# Tuning an antibody against a RelE/ParE family toxin

The target is a type II toxin-antitoxin system RelE/ParE family toxin from unclassified Chloroflexota: MYEINLSKKVEKELKNLRRSQPKHASQVKEKIDSLAYNPRSQDSKKVITRPEYLRVDSGEYRIFYKVFDNRKEIEIYRVDPRKDAFRW

The starting antibody Fv, numbered sequentially along each chain, is: VH: QVQLQQSGAELVKPGASVKLSCKASGYIDENDVMQWVKQRPGQGLEWIGEIFPEDGETNYNQKFKGKATLTVDTSSSTAYMQLSSLTSEDSAVYYCANQLPGRSYWGQGTTLTVSS VL: DVVMTQTPLSLPVSLGDQASISCRSSQSLLNSFGNSRLHWYLQKPGQSPKLLIYKASKRQSGVPDRFSGSGSGTDFTLKISRVEAEDLGVYFCSQSLSDDYTFGGGTKLEIK

Predicted structure:
């Protein structure tokens, strides 16, 4: 089981999302938690412009992350609305 | 491995402004947050503020609002801090620091001396 | 603002001693994933600070195992099991949970 580490930016974004759209925030958190058991799920894709990163979707949100197999850790770097997901 | 290279020492007169730089290796927008920290001789660390290179959003320590202005230029992978209306109390070493989950990288520091 | 209080301010030791440094926050540092956003740095004379411990108890890569961190919530401890000369300097705790990134006042580890 991999340990989940959130960036400061993601922690801030999830805090704001919990206040404004709590059901979406819960779904995003559940998806993030699921990565601990399966970091490279069927719906996980490489980020084309930054192939060391992976992405998964949770409803209308895209989660960008990196897997560190040697440490058994996952770092969550961004959570964006899918329509507004920034190009990296 | 992130490497941060800060600009050289500055000697300035009271009332002037100075702009310090912090150049990151690689893409600066892969940095979660770039922070700036003040340390006067023999003193502890004082957080000035931070900038998120991806969108330019900033947070400032209330003490430094109006004193410090943080910016970033993603095309040159460089973060900047401008300090205005300098006084002798601004004489210090200034660090930039890149914070990532489980990793923290610091520049070598820039010494600022404000002297008449 | 989250206030970080370190004790002691100065810790004189003999080489080979165990050292213990306390850090207390004015608010809980647990995030929604159960991580304590509490970190420990060492600043040696003339150098920039270096990360030793993140998330209260995780050693940064390359940090000797004589360094250990413990605690959760508001009360945290850094221990050095056998102090070596290279361990001397000023130790800072910091928090990264709030919008502000605040530091404790520092603990100077020095020879008796």
């Amino acid at each position: 089981m991999y340990e989940i580490n959130l960036s400061k930016k993601v922690e801030k974004e999830l805090k704001n999302l919990r206040r404004s759209q709590p059901k979406h925030a819960s779904q995003v958190k559940e998806k993030i938690d699921s990565l601990a058991y399966n970091p490279r799920s069927q719906d996980s894709k490489k980020v084309i412009t930054r192939p060391e990163y992976l992405r998964v979707d949770s409803g209308e949100y895209r989660i960008f992350y990196k897997v560190f197999d040697n440490r058994k850790e996952i770092e969550i770097y961004r959570v964006d609305p899918r329509k507004d997901a920034f190009r990296w | 491995q992130v490497q941060l290279q800060q600009s050289g020492a500055e000697l300035v007169k009271p009332g002037a402004s100075v702009k310090l730089s912090c150049k990151a290796s690689g893409y600066i927008d892969e940095n979660d947050v770039m922070q700036w920290v003040k340390q006067r001789p023999g003193q502890g660390l004082e957080w000035i503020g931070e900038i998120f290179p991806e969108d330019g959003e900033t947070n400032y320590n209330q003490k430094f609002k109006g004193k410090a202005t943080l910016t970033v230029d993603t095309s040159s992978s460089t973060a900047y801090m401008q300090l205005s209306s300098l006084t002798s109390e601004d004489s210090a070493v200034y660090y930039c620091a890149n914070q990532l989950p489980g990793r923290s990288y610091w520049g070598q520091g820039t010494t600022l001396t404000v002297s008449s | 603002d989250v206030v970080m209080t370190q004790t002691p301010l100065s810790l004189p030791v003999s080489l080979g001693d165990q050292a213990s440094i306390s850090c207390r926050s004015s608010q809980s540092l647990l995030n929604s994933f159960g991580n304590s956003r509490l970190h420990w740095y060492l600043q040696k004379p003339g150098q920039s600070p270096k990360l030793l411990i993140y998330k209260a108890s995780k050693r940064q890569s390359g940090v000797p195992d004589r360094f250990s961190g413990s605690g959760s919530g508001t009360d945290f401890t850094l221990k050095i099991s056998r102090v070596e000369a290279e361990d001397l300097g000023v130790y800072f705790c910091s928090q990264s949970l709030s919008d502000d990134y605040t530091f404790g006042g520092g603990t100077k580890l020095e020879i008796k």

All structures and binding outcomes here are computed predictions, not measurements.

## 1. Heavy-chain Asp32Arg

What happens when Asp32Arg reverses a charge in CDR-H1? Predicted binding is weaker, so the parent sequence stays. The aspartate rests against target Ser7 and hydrogen-bonds to the backbone of Lys8 and Lys9. The variant cannot be placed reliably, perhaps because a long cation suits these lysines poorly.

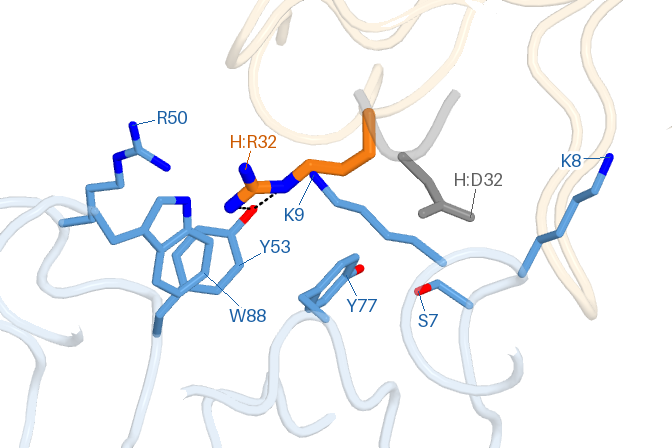
Heavy-chain Asp32Arg near target Ser7, Lys8 and Lys9, with the old side chain gray, the new one orange and target residues blue. The close-ups each come from a single predicted structure, whose polar contacts are dashed; some don't hold up in repeat predictions, and the text doesn't count them.

## 2. Heavy-chain Leu100His

How does a polar ring fare in CDR-H3 with Leu100His? It weakens predicted binding and is dropped. The leucine has no consistent target contact and the variant's binding geometry is uncertain, so contacts do not explain the loss.

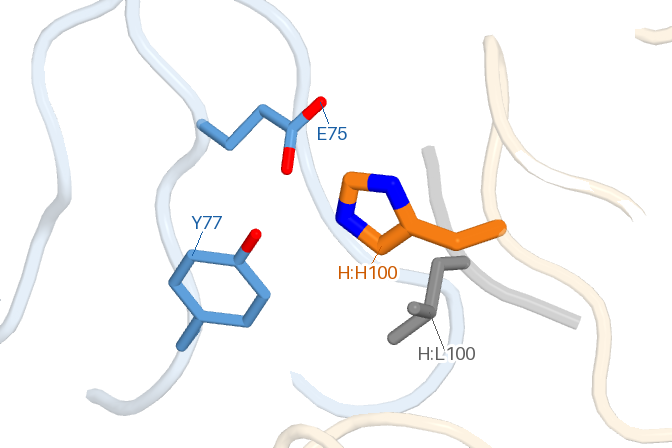
Heavy-chain Leu100His laid onto the earlier design's pose, with target Glu75 and Tyr77.

## 3. Heavy-chain Pro101Phe

What does Pro101Phe do one position along? Predicted binding is far stronger, and this variant becomes the parent sequence. Proline only grazes target Asn5, Leu6 and Glu75, whereas phenylalanine lies against them and also against Ser7 and Tyr77. The broad ring probably covers strand surface that proline leaves exposed. Target Glu73 also exchanges a hydrogen bond with light-chain Tyr54 for a salt bridge with light-chain Lys58.

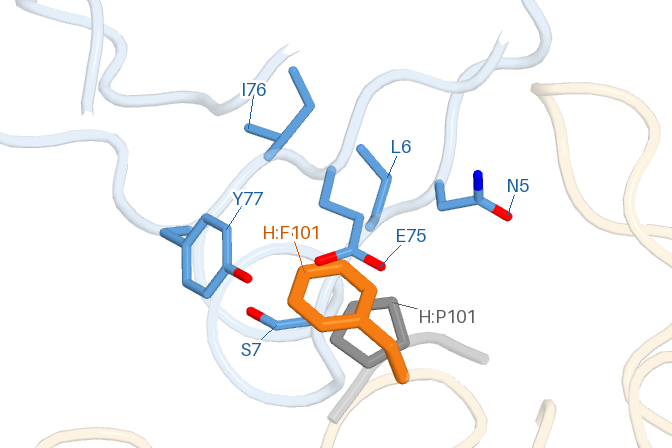
Heavy-chain Pro101Phe with target Asn5, Leu6, Ser7, Glu75, Ile76 and Tyr77.

## 4. Light-chain Ser98Gln

Does lengthening a CDR-L3 side chain through Ser98Gln matter? Predicted binding hardly changes, and serine stays. A backbone hydrogen bond to target Lys8 gives way to glancing contact with Lys8 and Lys15, suggesting that the bond contributes little.

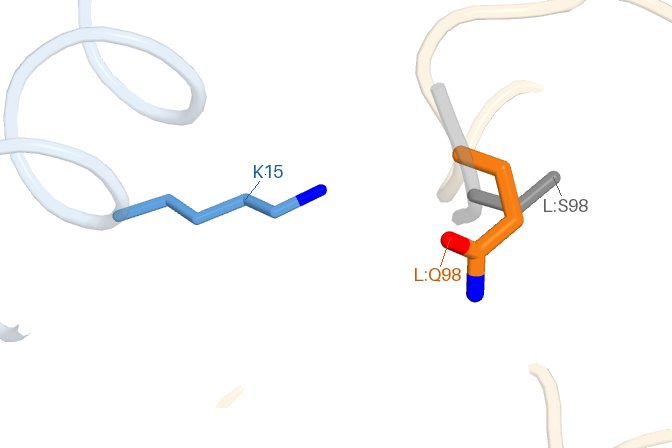
Light-chain Ser98Gln with target Lys15.

## 5. Heavy-chain Glu57Asp

What if Glu57Asp shortens an acid in CDR-H2? The mutation strengthens predicted binding and is kept. Glutamate forms a salt bridge with target Lys12, while aspartate pairs with both Lys9 and Lys12. These lysines lie about a helical turn apart, and the shorter side chain seems to hold its charge between them.

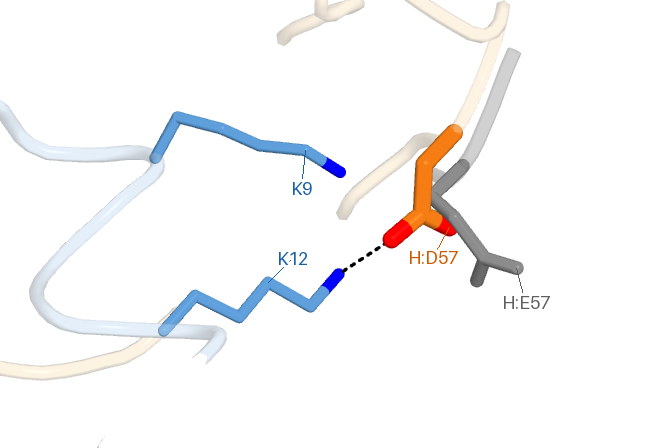
Heavy-chain Glu57Asp with target Lys9 and Lys12.

## 6. Heavy-chain Ile28Val

What comes of trimming a CDR-H1 side chain with Ile28Val? Predicted binding is stronger, so valine joins the parent sequence. Neither residue touches the target consistently. Elsewhere, heavy-chain Phe101 gains contact with target Ile76, and heavy-chain Glu54 no longer sits close to the like-charged target Asp80. The benefit may therefore be indirect.

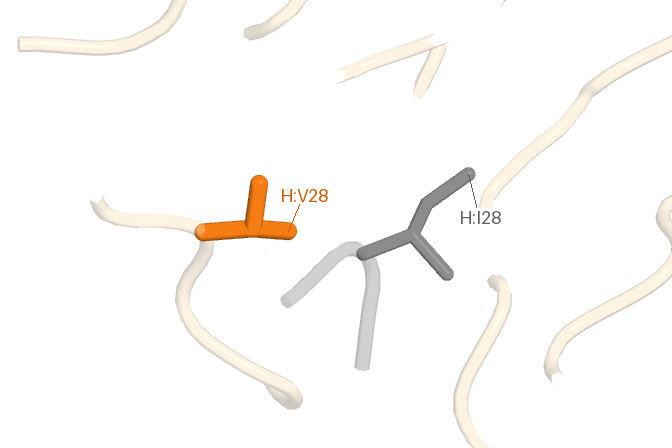
Heavy-chain Ile28Val, with the old binder laid onto the new pose and no target residue close enough to draw.

## 7. Heavy-chain Phe101Ile

How does a branched side chain compare with a ring in Phe101Ile? Predicted binding is far weaker, and phenylalanine stays. Its ring spans target Asn5 to Ser7 and Glu75 to Tyr77, while the variant has no dependable modelled placement. Hydrophobicity alone appears insufficient here.

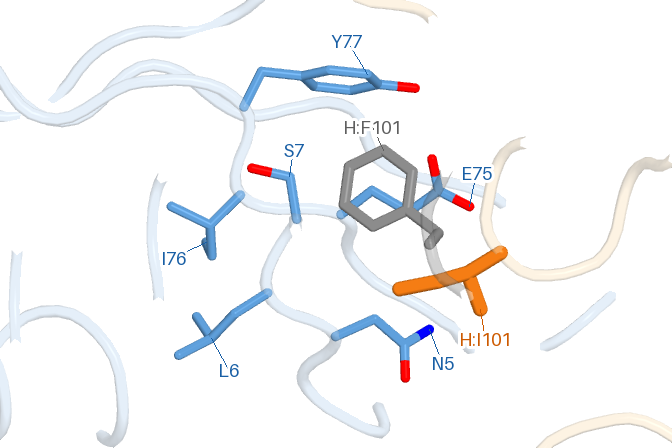
Heavy-chain Phe101Ile with target Asn5 to Ser7 and Glu75 to Tyr77.

## 8. Light-chain Ser32Asp

What follows when Ser32Asp adds an acid to CDR-L1? Predicted binding is about the same, so the mutation is left out. Serine brushes target Arg18 and Lys29, whereas aspartate forms a salt bridge with the former and rests against the latter. The cost of stripping water from the charges may cancel their attraction.

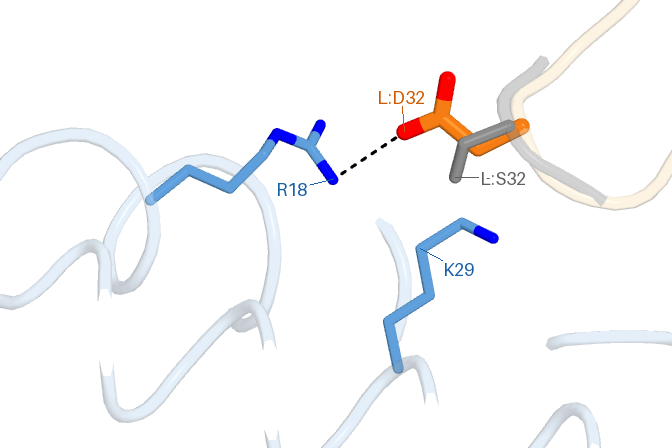
Light-chain Ser32Asp with target Arg18 and Lys29.

## 9. Heavy-chain Phe52Leu

How does CDR-H2 respond to Phe52Leu? The variant has much weaker predicted binding and is discarded. Phenylalanine lies against target Lys8, Lys9 and Lys12, but leucine keeps only Lys9, and heavy-chain Asn59 loses its hydrogen bond to target Lys12. A flat ring probably gives the lysines' hydrocarbon stems a better platform.

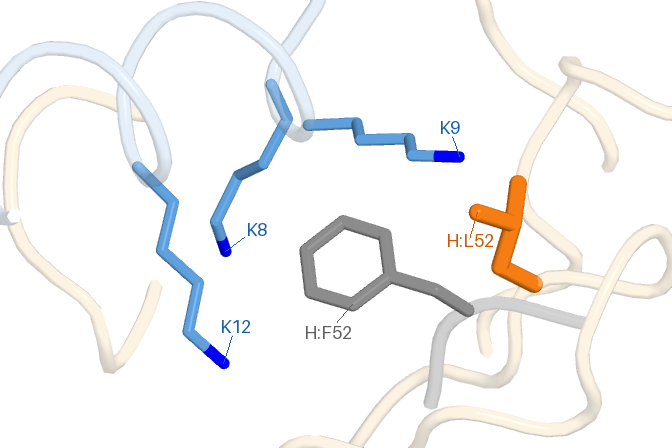
Heavy-chain Phe52Leu with target Lys8, Lys9 and Lys12.

## 10. Light-chain Asp100Pro

What if Asp100Pro constrains the CDR-L3 backbone? Predicted binding holds level, and the parent sequence stands. Neither residue engages the target steadily. Light-chain Asp99 and Tyr101 gain polar contacts with target Lys8, while light-chain Asn31 and Lys55 lose theirs with target Glu11 and Glu3, respectively. These shifts may balance out.

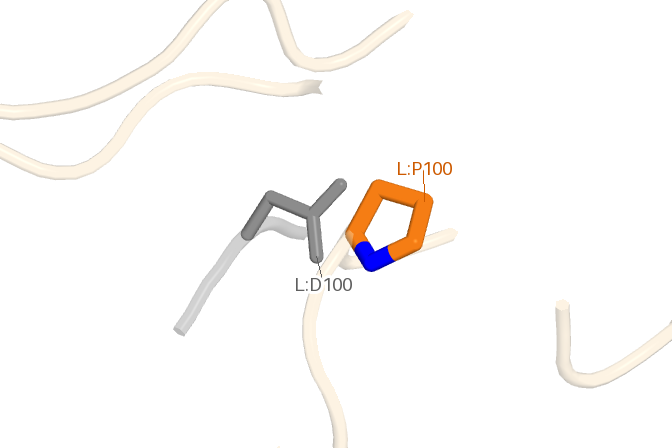
Light-chain Asp100Pro, with no target residue close enough to draw.

## 11. Light-chain Phe33Met

What does Phe33Met, trading a ring for a flexible chain, do in CDR-L1? It leaves predicted binding similar and is not adopted. Methionine keeps contact with target Ile4 and Leu6 but gives up Lys29, Ile32 and Asp33. The retained contacts may matter most, or gains elsewhere may compensate, such as a hydrogen bond from light-chain Arg37 to the target Leu6 backbone.

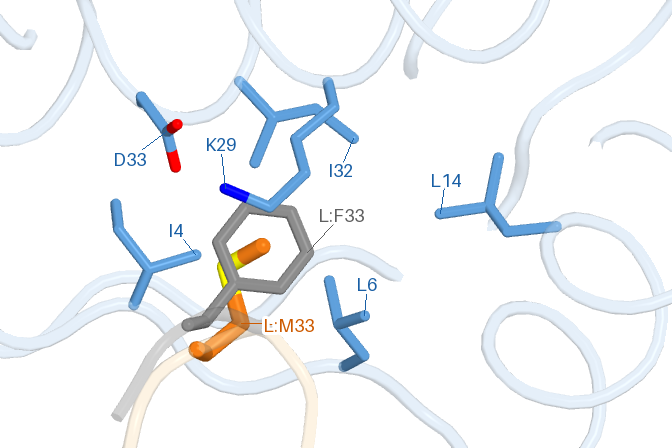
Light-chain Phe33Met with target Ile4, Leu6, Lys29, Ile32 and Asp33.

## 12. Heavy-chain Val33Trp

How does the added bulk of Val33Trp play out in CDR-H1? Predicted binding becomes far weaker, so valine remains. Valine sits against target Lys8, while tryptophan meets Lys9 instead. Heavy-chain Phe52 loses contact with target Lys8, and heavy-chain Asp57 loses its salt bridge to target Lys12, suggesting that the indole disturbs the fit around the helix.

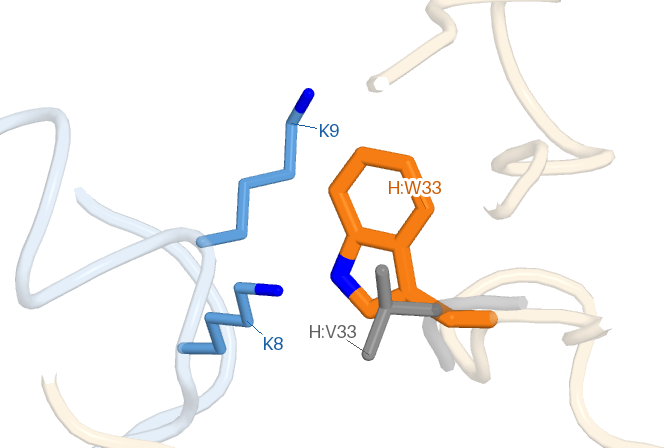
Heavy-chain Val33Trp with target Lys8 and Lys9.

## 13. Heavy-chain Phe101Tyr

What difference does a hydroxyl make in Phe101Tyr? Much weaker predicted binding results, and the variant is set aside. Tyrosine still lies against target Asn5, Leu6, Ser7 and Glu75, but replaces packing against Ile76 and Tyr77 with a hydrogen bond to the Ile76 backbone. That bond may not repay the lost packing and the cost of burying a polar group.

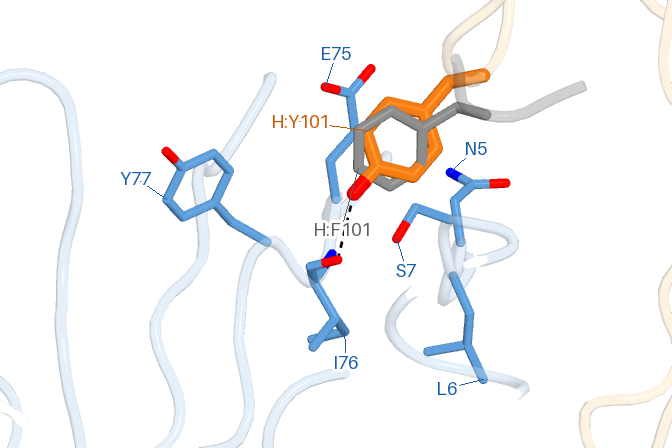
Heavy-chain Phe101Tyr with target Asn5 to Ser7 and Glu75 to Tyr77.

## 14. Heavy-chain Phe52Tyr

And what does the same hydroxyl do in CDR-H2, with Phe52Tyr? Predicted binding is weaker, so phenylalanine stays. Like leucine, tyrosine keeps target Lys9 but loses Lys8 and Lys12, and heavy-chain Asp57 also lets go of target Lys12. Aromaticity alone seems insufficient, possibly because the hydroxyl shifts the ring.

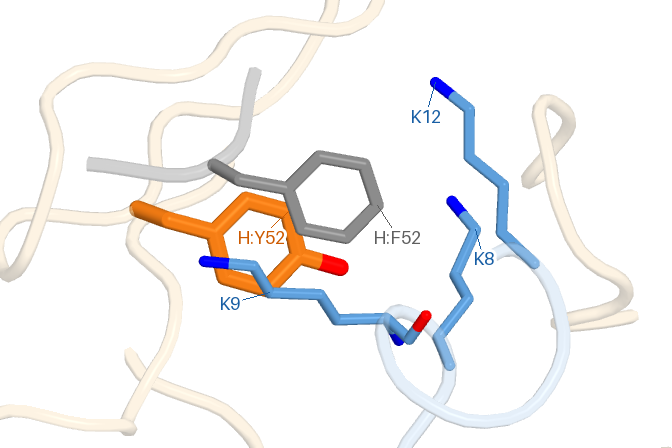
Heavy-chain Phe52Tyr with target Lys8, Lys9 and Lys12.

## 15. Heavy-chain Glu30Arg

What happens when Glu30Arg swaps acid for base in CDR-H1? The mutation weakens predicted binding and is not kept. Glutamate forms a salt bridge with target Arg50 and leans on Trp88. Arginine loses both contacts and sits near target Arg50 and Arg78, where repulsion is likely.

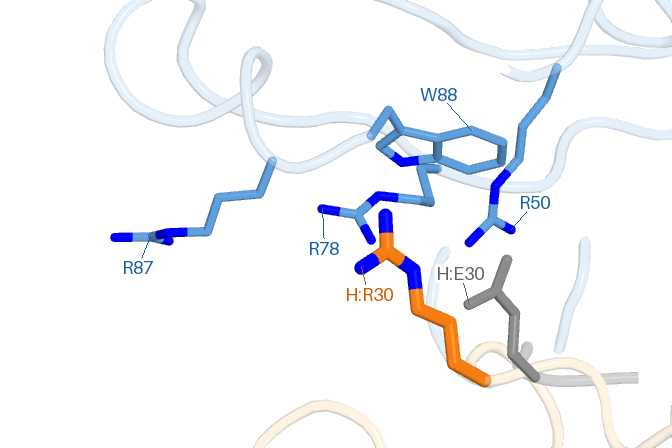
Heavy-chain Glu30Arg with target Arg50, Arg78, Arg87 and Trp88.

## 16. Heavy-chain Phe101Thr

How does a small polar residue fare in CDR-H3 with Phe101Thr? Predicted binding is far weaker, leaving the parent sequence unchanged. The variant yields no trustworthy arrangement, but threonine is presumably too short to span the target strands as phenylalanine does.

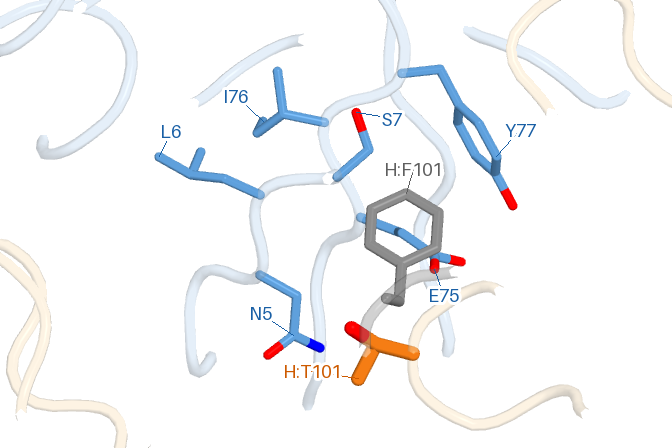
Heavy-chain Phe101Thr with target Asn5 to Ser7 and Glu75 to Tyr77.

## What this target wants from a binder

The best design carries heavy-chain Ile28Val, Glu57Asp and Pro101Phe, and its predicted binding is far stronger than the starting antibody's.

Its sequence is: VH: QVQLQQSGAELVKPGASVKLSCKASGYVDENDVMQWVKQRPGQGLEWIGEIFPEDGDTNYNQKFKGKATLTVDTSSSTAYMQLSSLTSEDSAVYYCANQLFGRSYWGQGTTLTVSS VL: DVVMTQTPLSLPVSLGDQASISCRSSQSLLNSFGNSRLHWYLQKPGQSPKLLIYKASKRQSGVPDRFSGSGSGTDFTLKISRVEAEDLGVYFCSQSLSDDYTFGGGTKLEIK

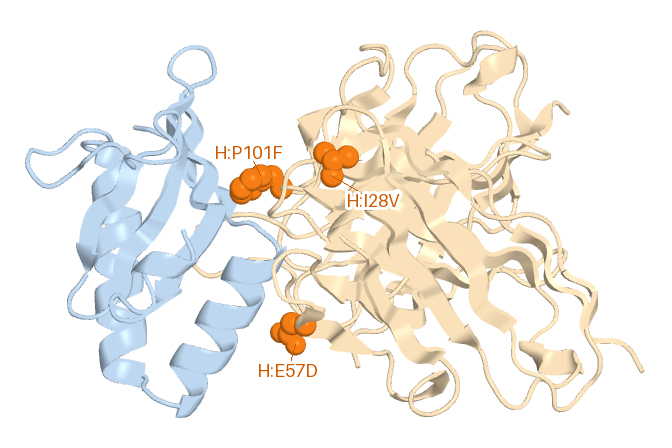
The final complex, with the target pale blue, the binder pale orange and side chains that differ from the start as orange spheres.

The predictions favor phenylalanine at heavy-chain 101, across the target strands bearing Asn5 and Tyr77, and at heavy-chain 52, against target Lys8, Lys9 and Lys12. They also favor acids facing basic patches: heavy-chain Asp57 beside target Lys9 and Lys12, and heavy-chain Glu30 beside target Arg50. Heavy-chain Val28 seems to help indirectly. The light chain contacts the target too, but the mutations tried there make little predicted difference.

The predictions argue against smaller side chains or tyrosine at heavy-chain 52 and 101, arginine at 30 or 32, tryptophan at 33 and histidine at 100. Overall they favor close-fitting nonpolar rings and well-placed acids, while an extra polar bond alone promises no gain.